# Replacements in a minibinder against a YtkA-like protein

The target was a YtkA-like domain-containing protein from Gammaproteobacteria: MRRSSLLLPMLLLAPGCSGPEAPVHTLPEAQDCDAARDVCEVSGEGLRVRLHLGPGVKPMRPFPVRVEVADAEQVVIRFEMPGMDMGRNLYRLKPAGAGRWEGRAVLPVCLSGRSDWVAEAEILTRRGRYVARFPFRLQP

The starting design was a 73-residue helical minibinder: GEEELVEIFAEAVELFIYLYEDASPDALAKAKLVLEIAERIVEENPEYSKALKPRLEFLKMLVEEIEEKVRRQ

This is the structural model for those sequences.
């Protein structure tokens, strides 16, 4: 509801970008956990983020994506291969209740033969924007 | 520019996930239509071929996956 928006003409679309960009808080990366095989967890800054990919994590086949995190307003997951441009593999997840966020993704095959990927969950909360990174292997 | 076109291809990938799950003859027909549009975009923007052709190949492979799923049903 934009109750006070009736006065927006006075704002004249005032430059809302006058301040610096809010910082993105990077949480510690998940260690010793392959998110395509296990539920992996990253914790920090008062957040606990869990990620599960699958079942059926293979190139060229859609697979489920589930993120669990409390008090999030938006969850976006981006998939990347370190040091490579694999395209824009960004997916907005939908709330599924009780802090669960769900969606489906599909990823390309890597012609170099590498299978090391990182899932990067970007979490928007009232306190700011947070990034949690989860390594995994995408195998045929 | 290039980034806007790349984003259009990314949106097509998300649509193809939905069409893959639908797996109907109509879904396949829609996927093929979207692929034809993507092919024209690459043809009309040769200056961006390096960025767009790999993404077009990804879409082609996804149509093949959808077609195989439809055929199995």
């Amino acid at each position: 509801m934009r109750r006070s928006s009736l006065l927006l003409p006075m704002l004249l679309l005032a430059p809302g970008c006058s301040g610096p960009e809010a910082p993105v808080h990077t949480l510690p990366e998940a260690q010793d956990c392959d998110a395509a095989r296990d539920v992996c967890e990253v914790s920090g800054e008062g957040l606990r983020v869990r990620l599960h990919l699958g079942p059926g994590v293979k190139p060229m086949r859609p697979f489920p994506v589930r993120v669990e995190v409390a008090d999030a307003e938006q969850v976006v997951i981006r998939f990347e291969m370190p040091g490579m441009d694999m395209g824009r593999n960004l997916y907005r997840l939908k709330p599924a209740g009780a802090g669960r966020w769900e969606g489906r993704a599909v990823l390309p095959v890597c012609l170099s033969g590498r299978s090391d990927w990182v899932a990067e969950a970007e979490i928007l909360t009232r306190r700011g924007r947070y990034v949690a990174r989860f390594p995994f292997r995408l195998q045929p | 520019g290039e980034e806007e076109l790349v984003e259009i291809f990314a949106e097509a990938v998300e649509l193809f996930i939905y069409l893959y799950e639908d797996a109907s003859p109509d879904a396949l027909a829609k996927a093929k239509l979207v692929l034809e549009i993507a092919e024209r975009i690459v043809e009309e923007n040769p200056e961006y071929s390096k960025a767009l052709k790999p993404r077009l190949e990804f879409l082609k492979m996804l149509v093949e996956e959808i077609e195989e799923k439809v055929r199995r049903q």

The target site combined strand residues, including Leu90, Tyr91 and Arg104, with loops at Met60 to Pro62, Met86 to Asn89 and Val106 to Val109. Binder helices 1 and 3 lay against it. All structures and binding effects here were computed, and only experiments could confirm them.

Each step made replacements in the template, the best binder so far, and was compared with it.

## Step 1: Ala10 to Gln and Met61 to Arg

Replacing Ala10 with Gln and Met61 with Arg improved predicted binding, and both entered the template. On helix 1, Gln10 still touched target Arg88 and added a hydrogen bond to the target's Leu90 backbone. On helix 3, binder Arg61 kept contact with target Met60 but lost Val109. The new bond may have helped, though neither replacement was tested alone.

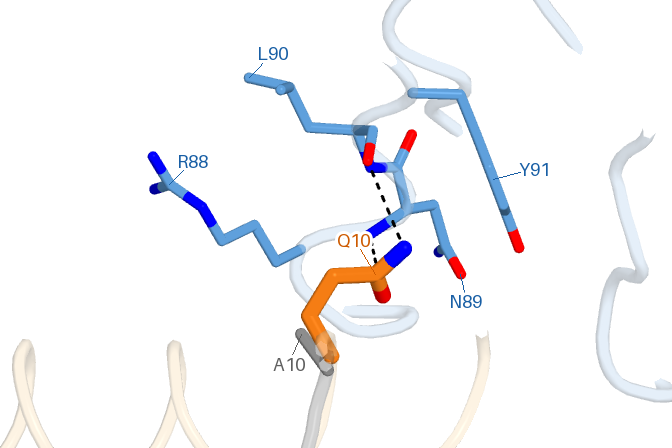
Ala10 to Gln near target Arg88 and Leu90, with the old side chain gray, the new one orange and target residues blue. In every panel, a dashed line is a polar contact in that particular model; a bond that most other predictions lack is treated as absent in the text.

## Step 2: Ile17 to Leu

Ile17 to Leu was predicted to impair binding severely. This helix 1 position lay against target Pro62, Arg104, Ala105 and Val106; leucine retained these and also touched Tyr91. The contacts did not explain the loss, although isoleucine's branch near the backbone may have fitted better.

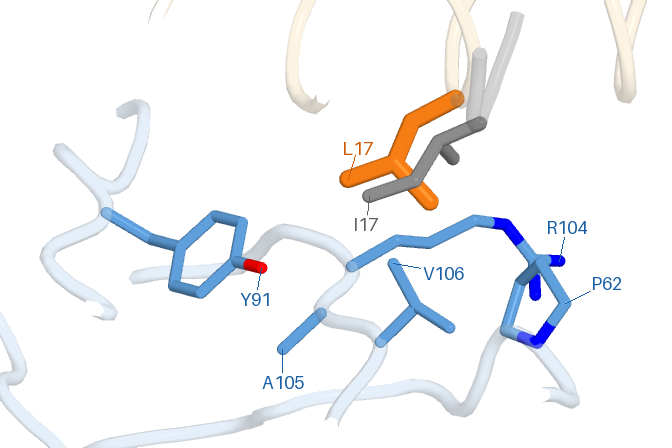
Ile17 to Leu among target Pro62, Tyr91, Arg104, Ala105 and Val106.

## Step 3: Ile37 to Glu

With Ile37 to Glu, predicted binding improved, and the template took up the replacement. Neither side chain made lasting contact with the target from this helix 2 position, so any benefit was presumably indirect, perhaps through the binder's fold or charge.

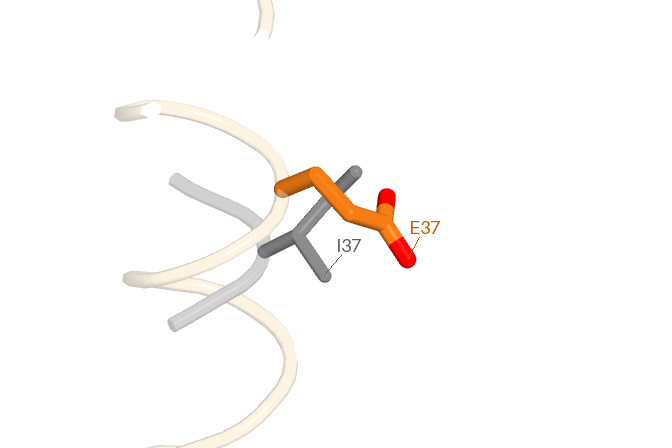
Ile37 to Glu, with no target residue close enough to draw.

## Step 4: Leu62 to Met

The predicted effect of Leu62 to Met was strongly negative. From helix 3, leucine had reached both Met60 and Val106 of the target, whereas methionine kept only Val106. A flexible, unbranched chain probably filled this hydrophobic space less well.

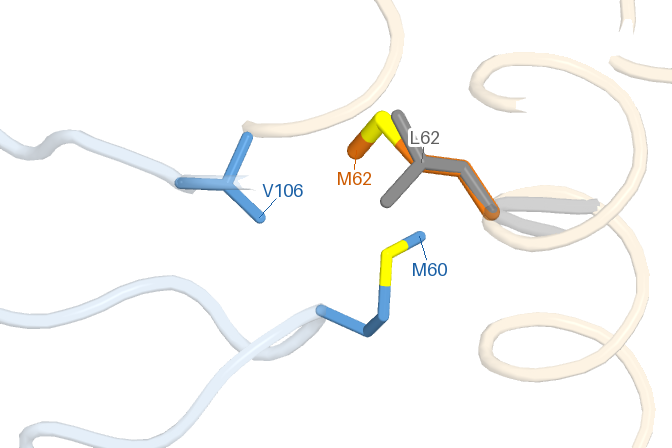
Leu62 to Met beside target Met60 and Val106, with the old binder overlaid on the new pose.

## Step 5: Gln10 to Asn and Glu65 to Ala

Together, Gln10 to Asn and Glu65 to Ala greatly reduced predicted binding. The shorter Asn10 lost the bond to the target's Leu90 backbone and only grazed Arg88. On helix 3, Ala65 gave up a salt bridge to target Arg61 and most contact with Met60. Either loss could have contributed.

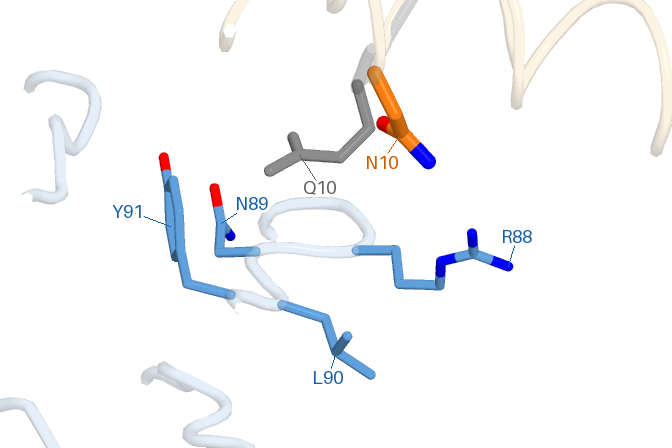
Gln10 to Asn near target Arg88 and Leu90.

## Step 6: Gln10 to Trp

Predicted binding fell sharply with Gln10 to Trp. Tryptophan kept a hydrogen bond to the target's Leu90 backbone but shifted its packing from Arg88 to Leu90 and Tyr91. Binder Glu14 and Ile17 both lost Tyr91, suggesting that the bulky ring displaced its neighbors.

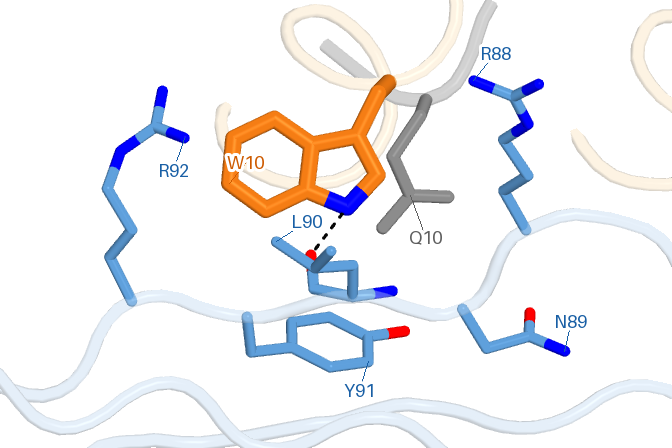
Gln10 to Trp beside target Arg88, Leu90 and Tyr91.

## Step 7: Glu21 to Asp

Glu21 to Asp was predicted to improve binding and joined the template. On helix 1, aspartate preserved the salt bridge to target Arg104 without glutamate's additional packing there. A shorter chain has less freedom to lose on pairing, which may explain the gain.

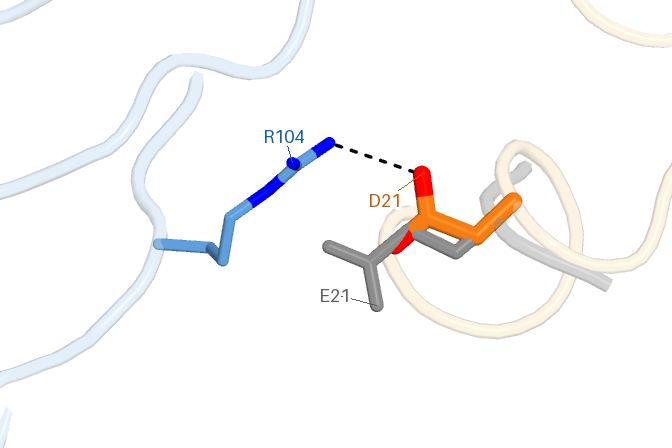
Glu21 to Asp beside target Arg104.

## Step 8: Val13 to Asn

Val13 to Asn had a large negative effect on predicted binding. Both side chains only brushed target Tyr91 and Val106 from helix 1. However, binder Arg55, which had started out paired with target Asp85, lost the hydrogen bonds it now made to the Met86 to Asn89 loop. A polar group in a sheltered position may have disturbed the surrounding packing.

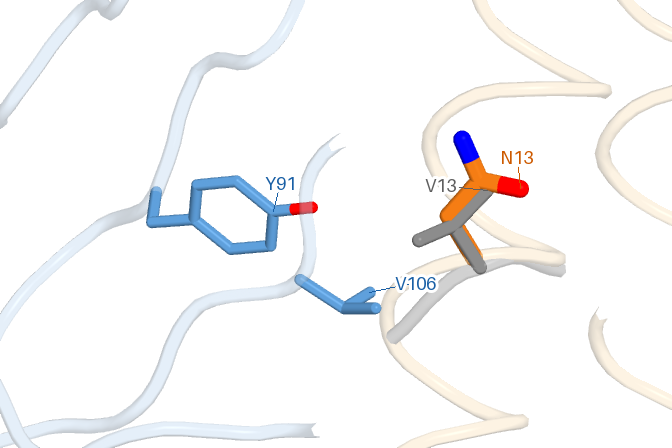
Val13 to Asn near target Tyr91 and Val106.

## Step 9: Phe58 to Met

Changing Phe58 to Met reduced predicted binding substantially. From helix 3, methionine reached the same target residues: Met60, Val106, Leu107 and Pro108. Yet binder Arg55 lost its bond to the target's Arg88 backbone, and binder Glu65 left Met60. The rigid, flat ring may have seated the helix more firmly.

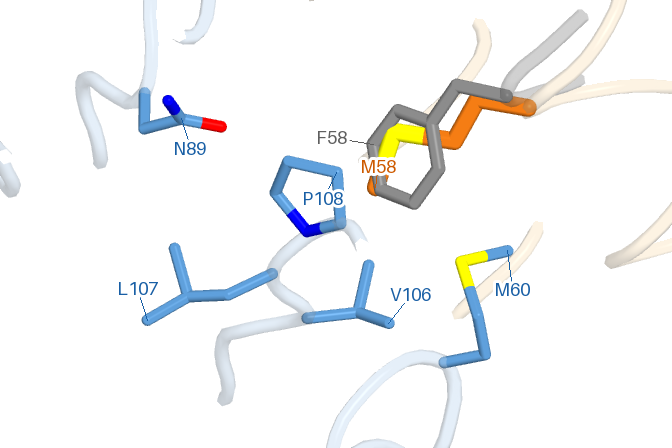
Phe58 to Met among target Met60, Val106, Leu107 and Pro108.

## Step 10: Ile17 to Gln

For Ile17 to Gln, the predicted effect was heavily negative. Isoleucine had nestled between target Pro62, Tyr91 and Arg104 to Val106, but the variant could not be placed reliably on the target. A polar amide was probably a poor match for this largely nonpolar surface.

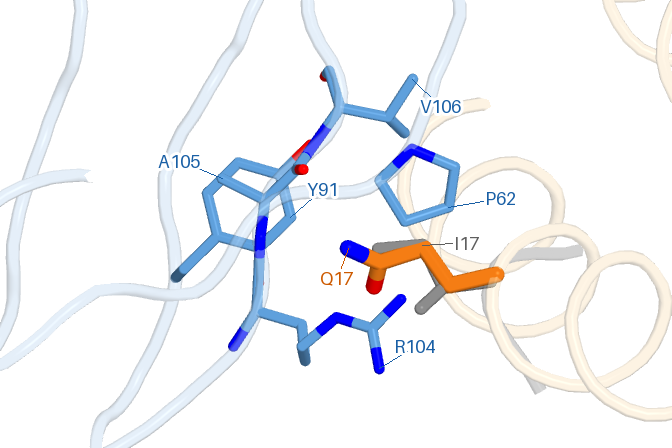
Ile17 to Gln with target Pro62, Tyr91, Arg104, Ala105 and Val106.

## Step 11: Tyr18 to Gln and Arg55 to Trp

Predicted binding was reduced by Tyr18 to Gln combined with Arg55 to Trp. Position 18, on helix 1, had no persistent target contact either way. On helix 3, Arg55 had hydrogen-bonded to target Asn89 and the backbones of Met86 and Arg88. Tryptophan kept only the Met86 bond while resting against Met86 and Arg88. Packing may have compensated incompletely, though the replacements were not separated.

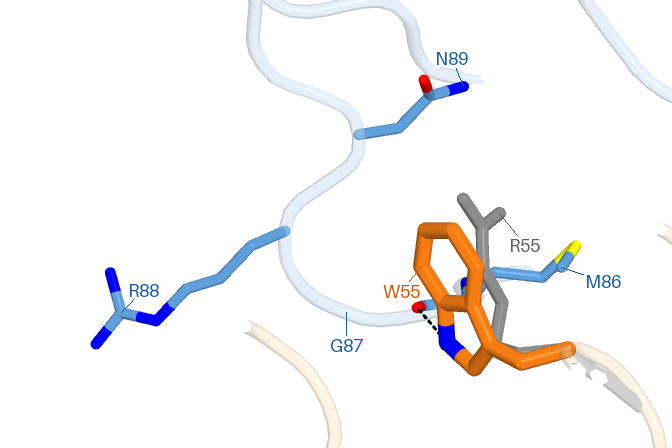
Arg55 to Trp beside target Met86, Gly87, Arg88 and Asn89.

## Step 12: Arg61 to Ser

Binder Arg61 to Ser was predicted to impair binding greatly. Serine still touched target Met60, while binder Arg55 lost its bond to the target's Met86 backbone. The local contacts offered little explanation, although a long side chain may have covered Met60 better or supported the helix.

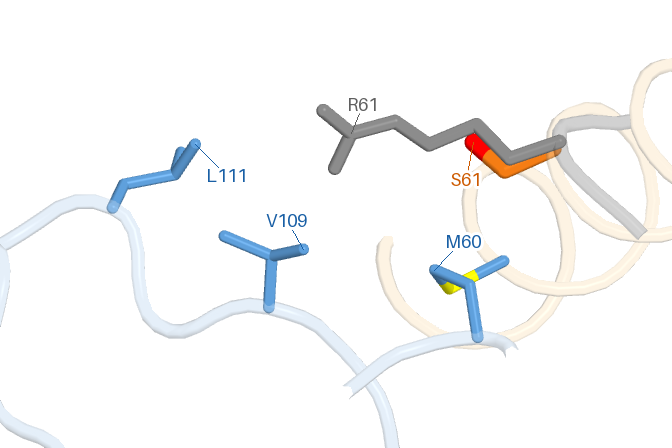
Binder Arg61 to Ser near target Met60, Val109 and Leu111.

## Step 13: Glu14 to Asp and Arg55 to Lys

Pairing Glu14 to Asp with Arg55 to Lys left predicted binding much reduced. On helix 1, Asp14 scarcely reached target Tyr91, against which glutamate had lain. Lys55 bonded to the target's Arg88 backbone but not to Met86 or Asn89, plausibly because its compact amine could not span the loop as arginine's broad guanidinium had. Their individual effects remained unknown.

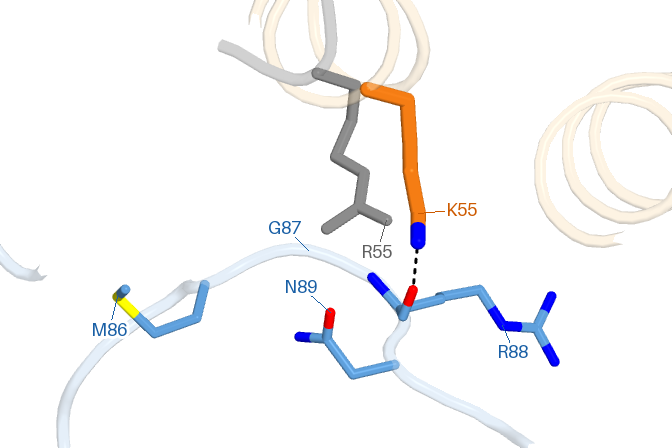
Arg55 to Lys beside target Met86, Gly87, Arg88 and Asn89.

## Step 14: Glu65 to Ser

The predicted effect of Glu65 to Ser was negative. Like alanine earlier, serine lost the salt bridge to target Arg61 and hardly touched Met60. This suggested that glutamate contributed both charge and reach.

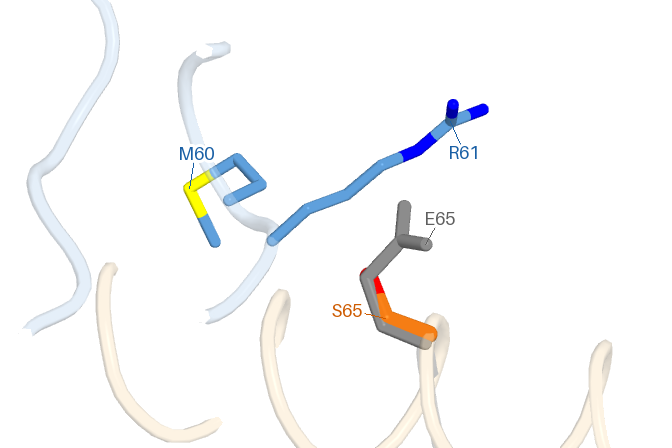
Glu65 to Ser near target Met60 and Arg61.

## Step 15: Phe58 to Asp and Leu62 to Phe

Phe58 to Asp with Leu62 to Phe sharply reduced predicted binding. Both original residues had covered target Met60 and Val106, and the variant had no dependable modelled position. Burying a charge at 58, crowding at 62, or both could have been responsible.

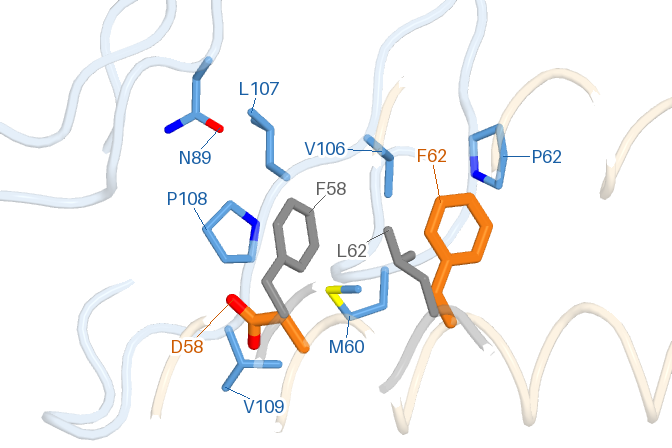
Phe58 to Asp and Leu62 to Phe with target Met60, Pro62, Val106 and Pro108.

## Step 16: Leu62 to Tyr

Leu62 to Tyr was predicted to impair binding markedly. Tyrosine retained target Met60 and Val106, but binder Arg61 lost Met60, and binder Arg55 lost its bond to the target's Met86 backbone. The larger ring may have shifted helix 3. Taken with methionine, this pointed to a need for leucine's particular shape.

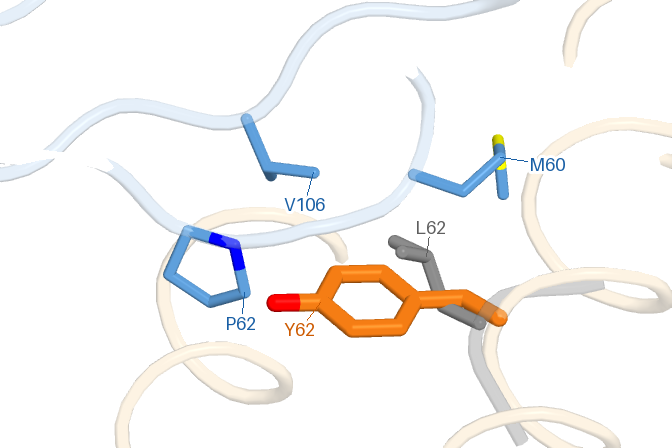
Leu62 to Tyr beside target Met60, Pro62 and Val106.

## Step 17: Arg55 to Asn

Predicted binding dropped steeply with Arg55 to Asn. Asparagine touched target Gly87 and bonded to the Arg88 backbone, but the bonds to Met86 and Asn89 disappeared. As with lysine and tryptophan, only part of arginine's network survived, here probably for lack of reach and donor groups.

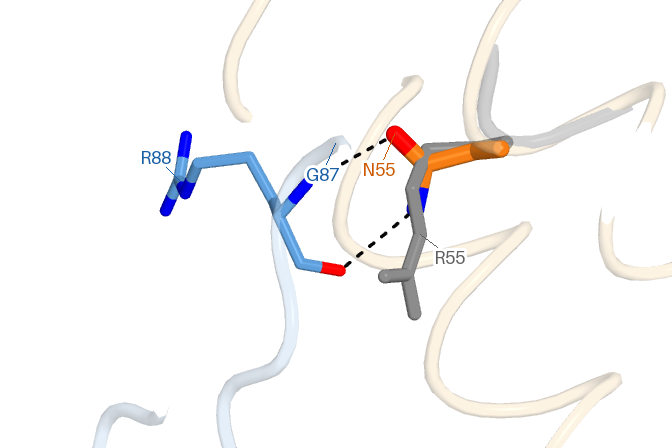
Arg55 to Asn near target Gly87 and Arg88, with the old binder overlaid on the new pose.

## Step 18: Phe58 to Leu

Phe58 to Leu had a strongly negative predicted effect. Leucine kept target Met60, Val106 and Pro108 but missed Leu107, and binder Arg55 lost its bond to the target's Met86 backbone. As with methionine, hydrophobicity alone apparently could not substitute for the ring.

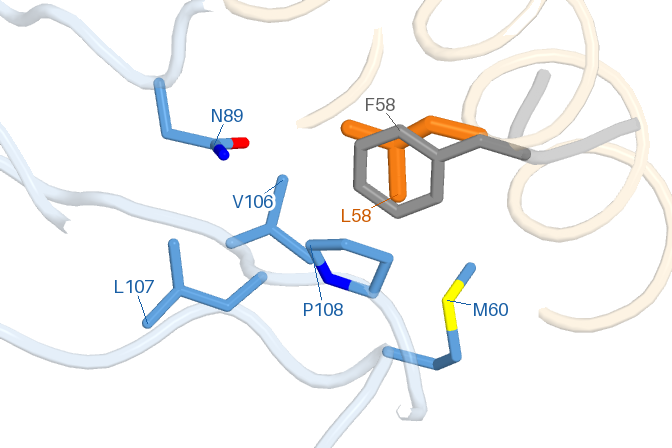
Phe58 to Leu among target Met60, Val106, Leu107 and Pro108.

## The resulting design

The best design carried Ala10 to Gln, Glu21 to Asp, Ile37 to Glu and Met61 to Arg. Its predicted binding was greatly improved over the start, with a confidently modelled interface.

Its sequence was: GEEELVEIFQEAVELFIYLYDDASPDALAKAKLVLEEAERIVEENPEYSKALKPRLEFLKRLVEEIEEKVRRQ

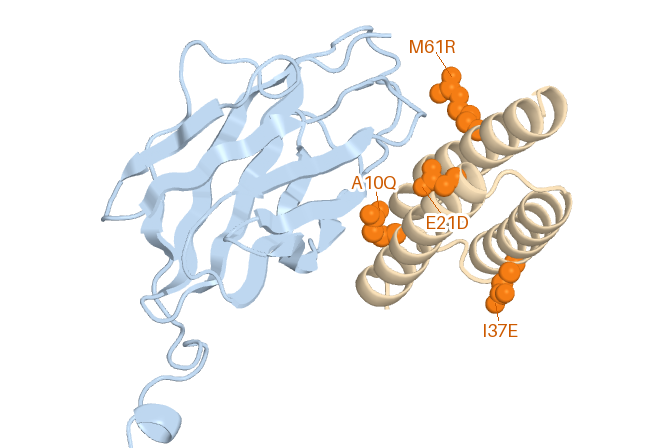
The final complex, with the target pale blue, the binder pale orange and side chains that differ from the start as orange spheres.

## What this target wants from a binder

The predictions favored precisely shaped hydrophobic side chains at the center: binder Ile17 against target Pro62 and Arg104 to Val106, and binder Phe58 and Leu62 against target Met60 and Val106. They also favored nonpolar Val13 nearby.

Around this center, they favored binder Gln10 bonding to the target's Leu90 backbone and binder Arg55 spanning the Met86 to Asn89 loop. Binder Asp21 and Glu65 supplied negative charges for target Arg104 and Arg61, respectively. Beside target Met60, the binder's own Arg61 was preferred to serine, and Glu37 was favored away from the interface.

The replacements to avoid, by these predictions, were polar groups in the hydrophobic center, bulky rings at binder positions 10 and 62, and shorter side chains at 55, 61 and 65. Even conservative hydrophobic swaps at 17, 58 and 62 were strongly disfavored.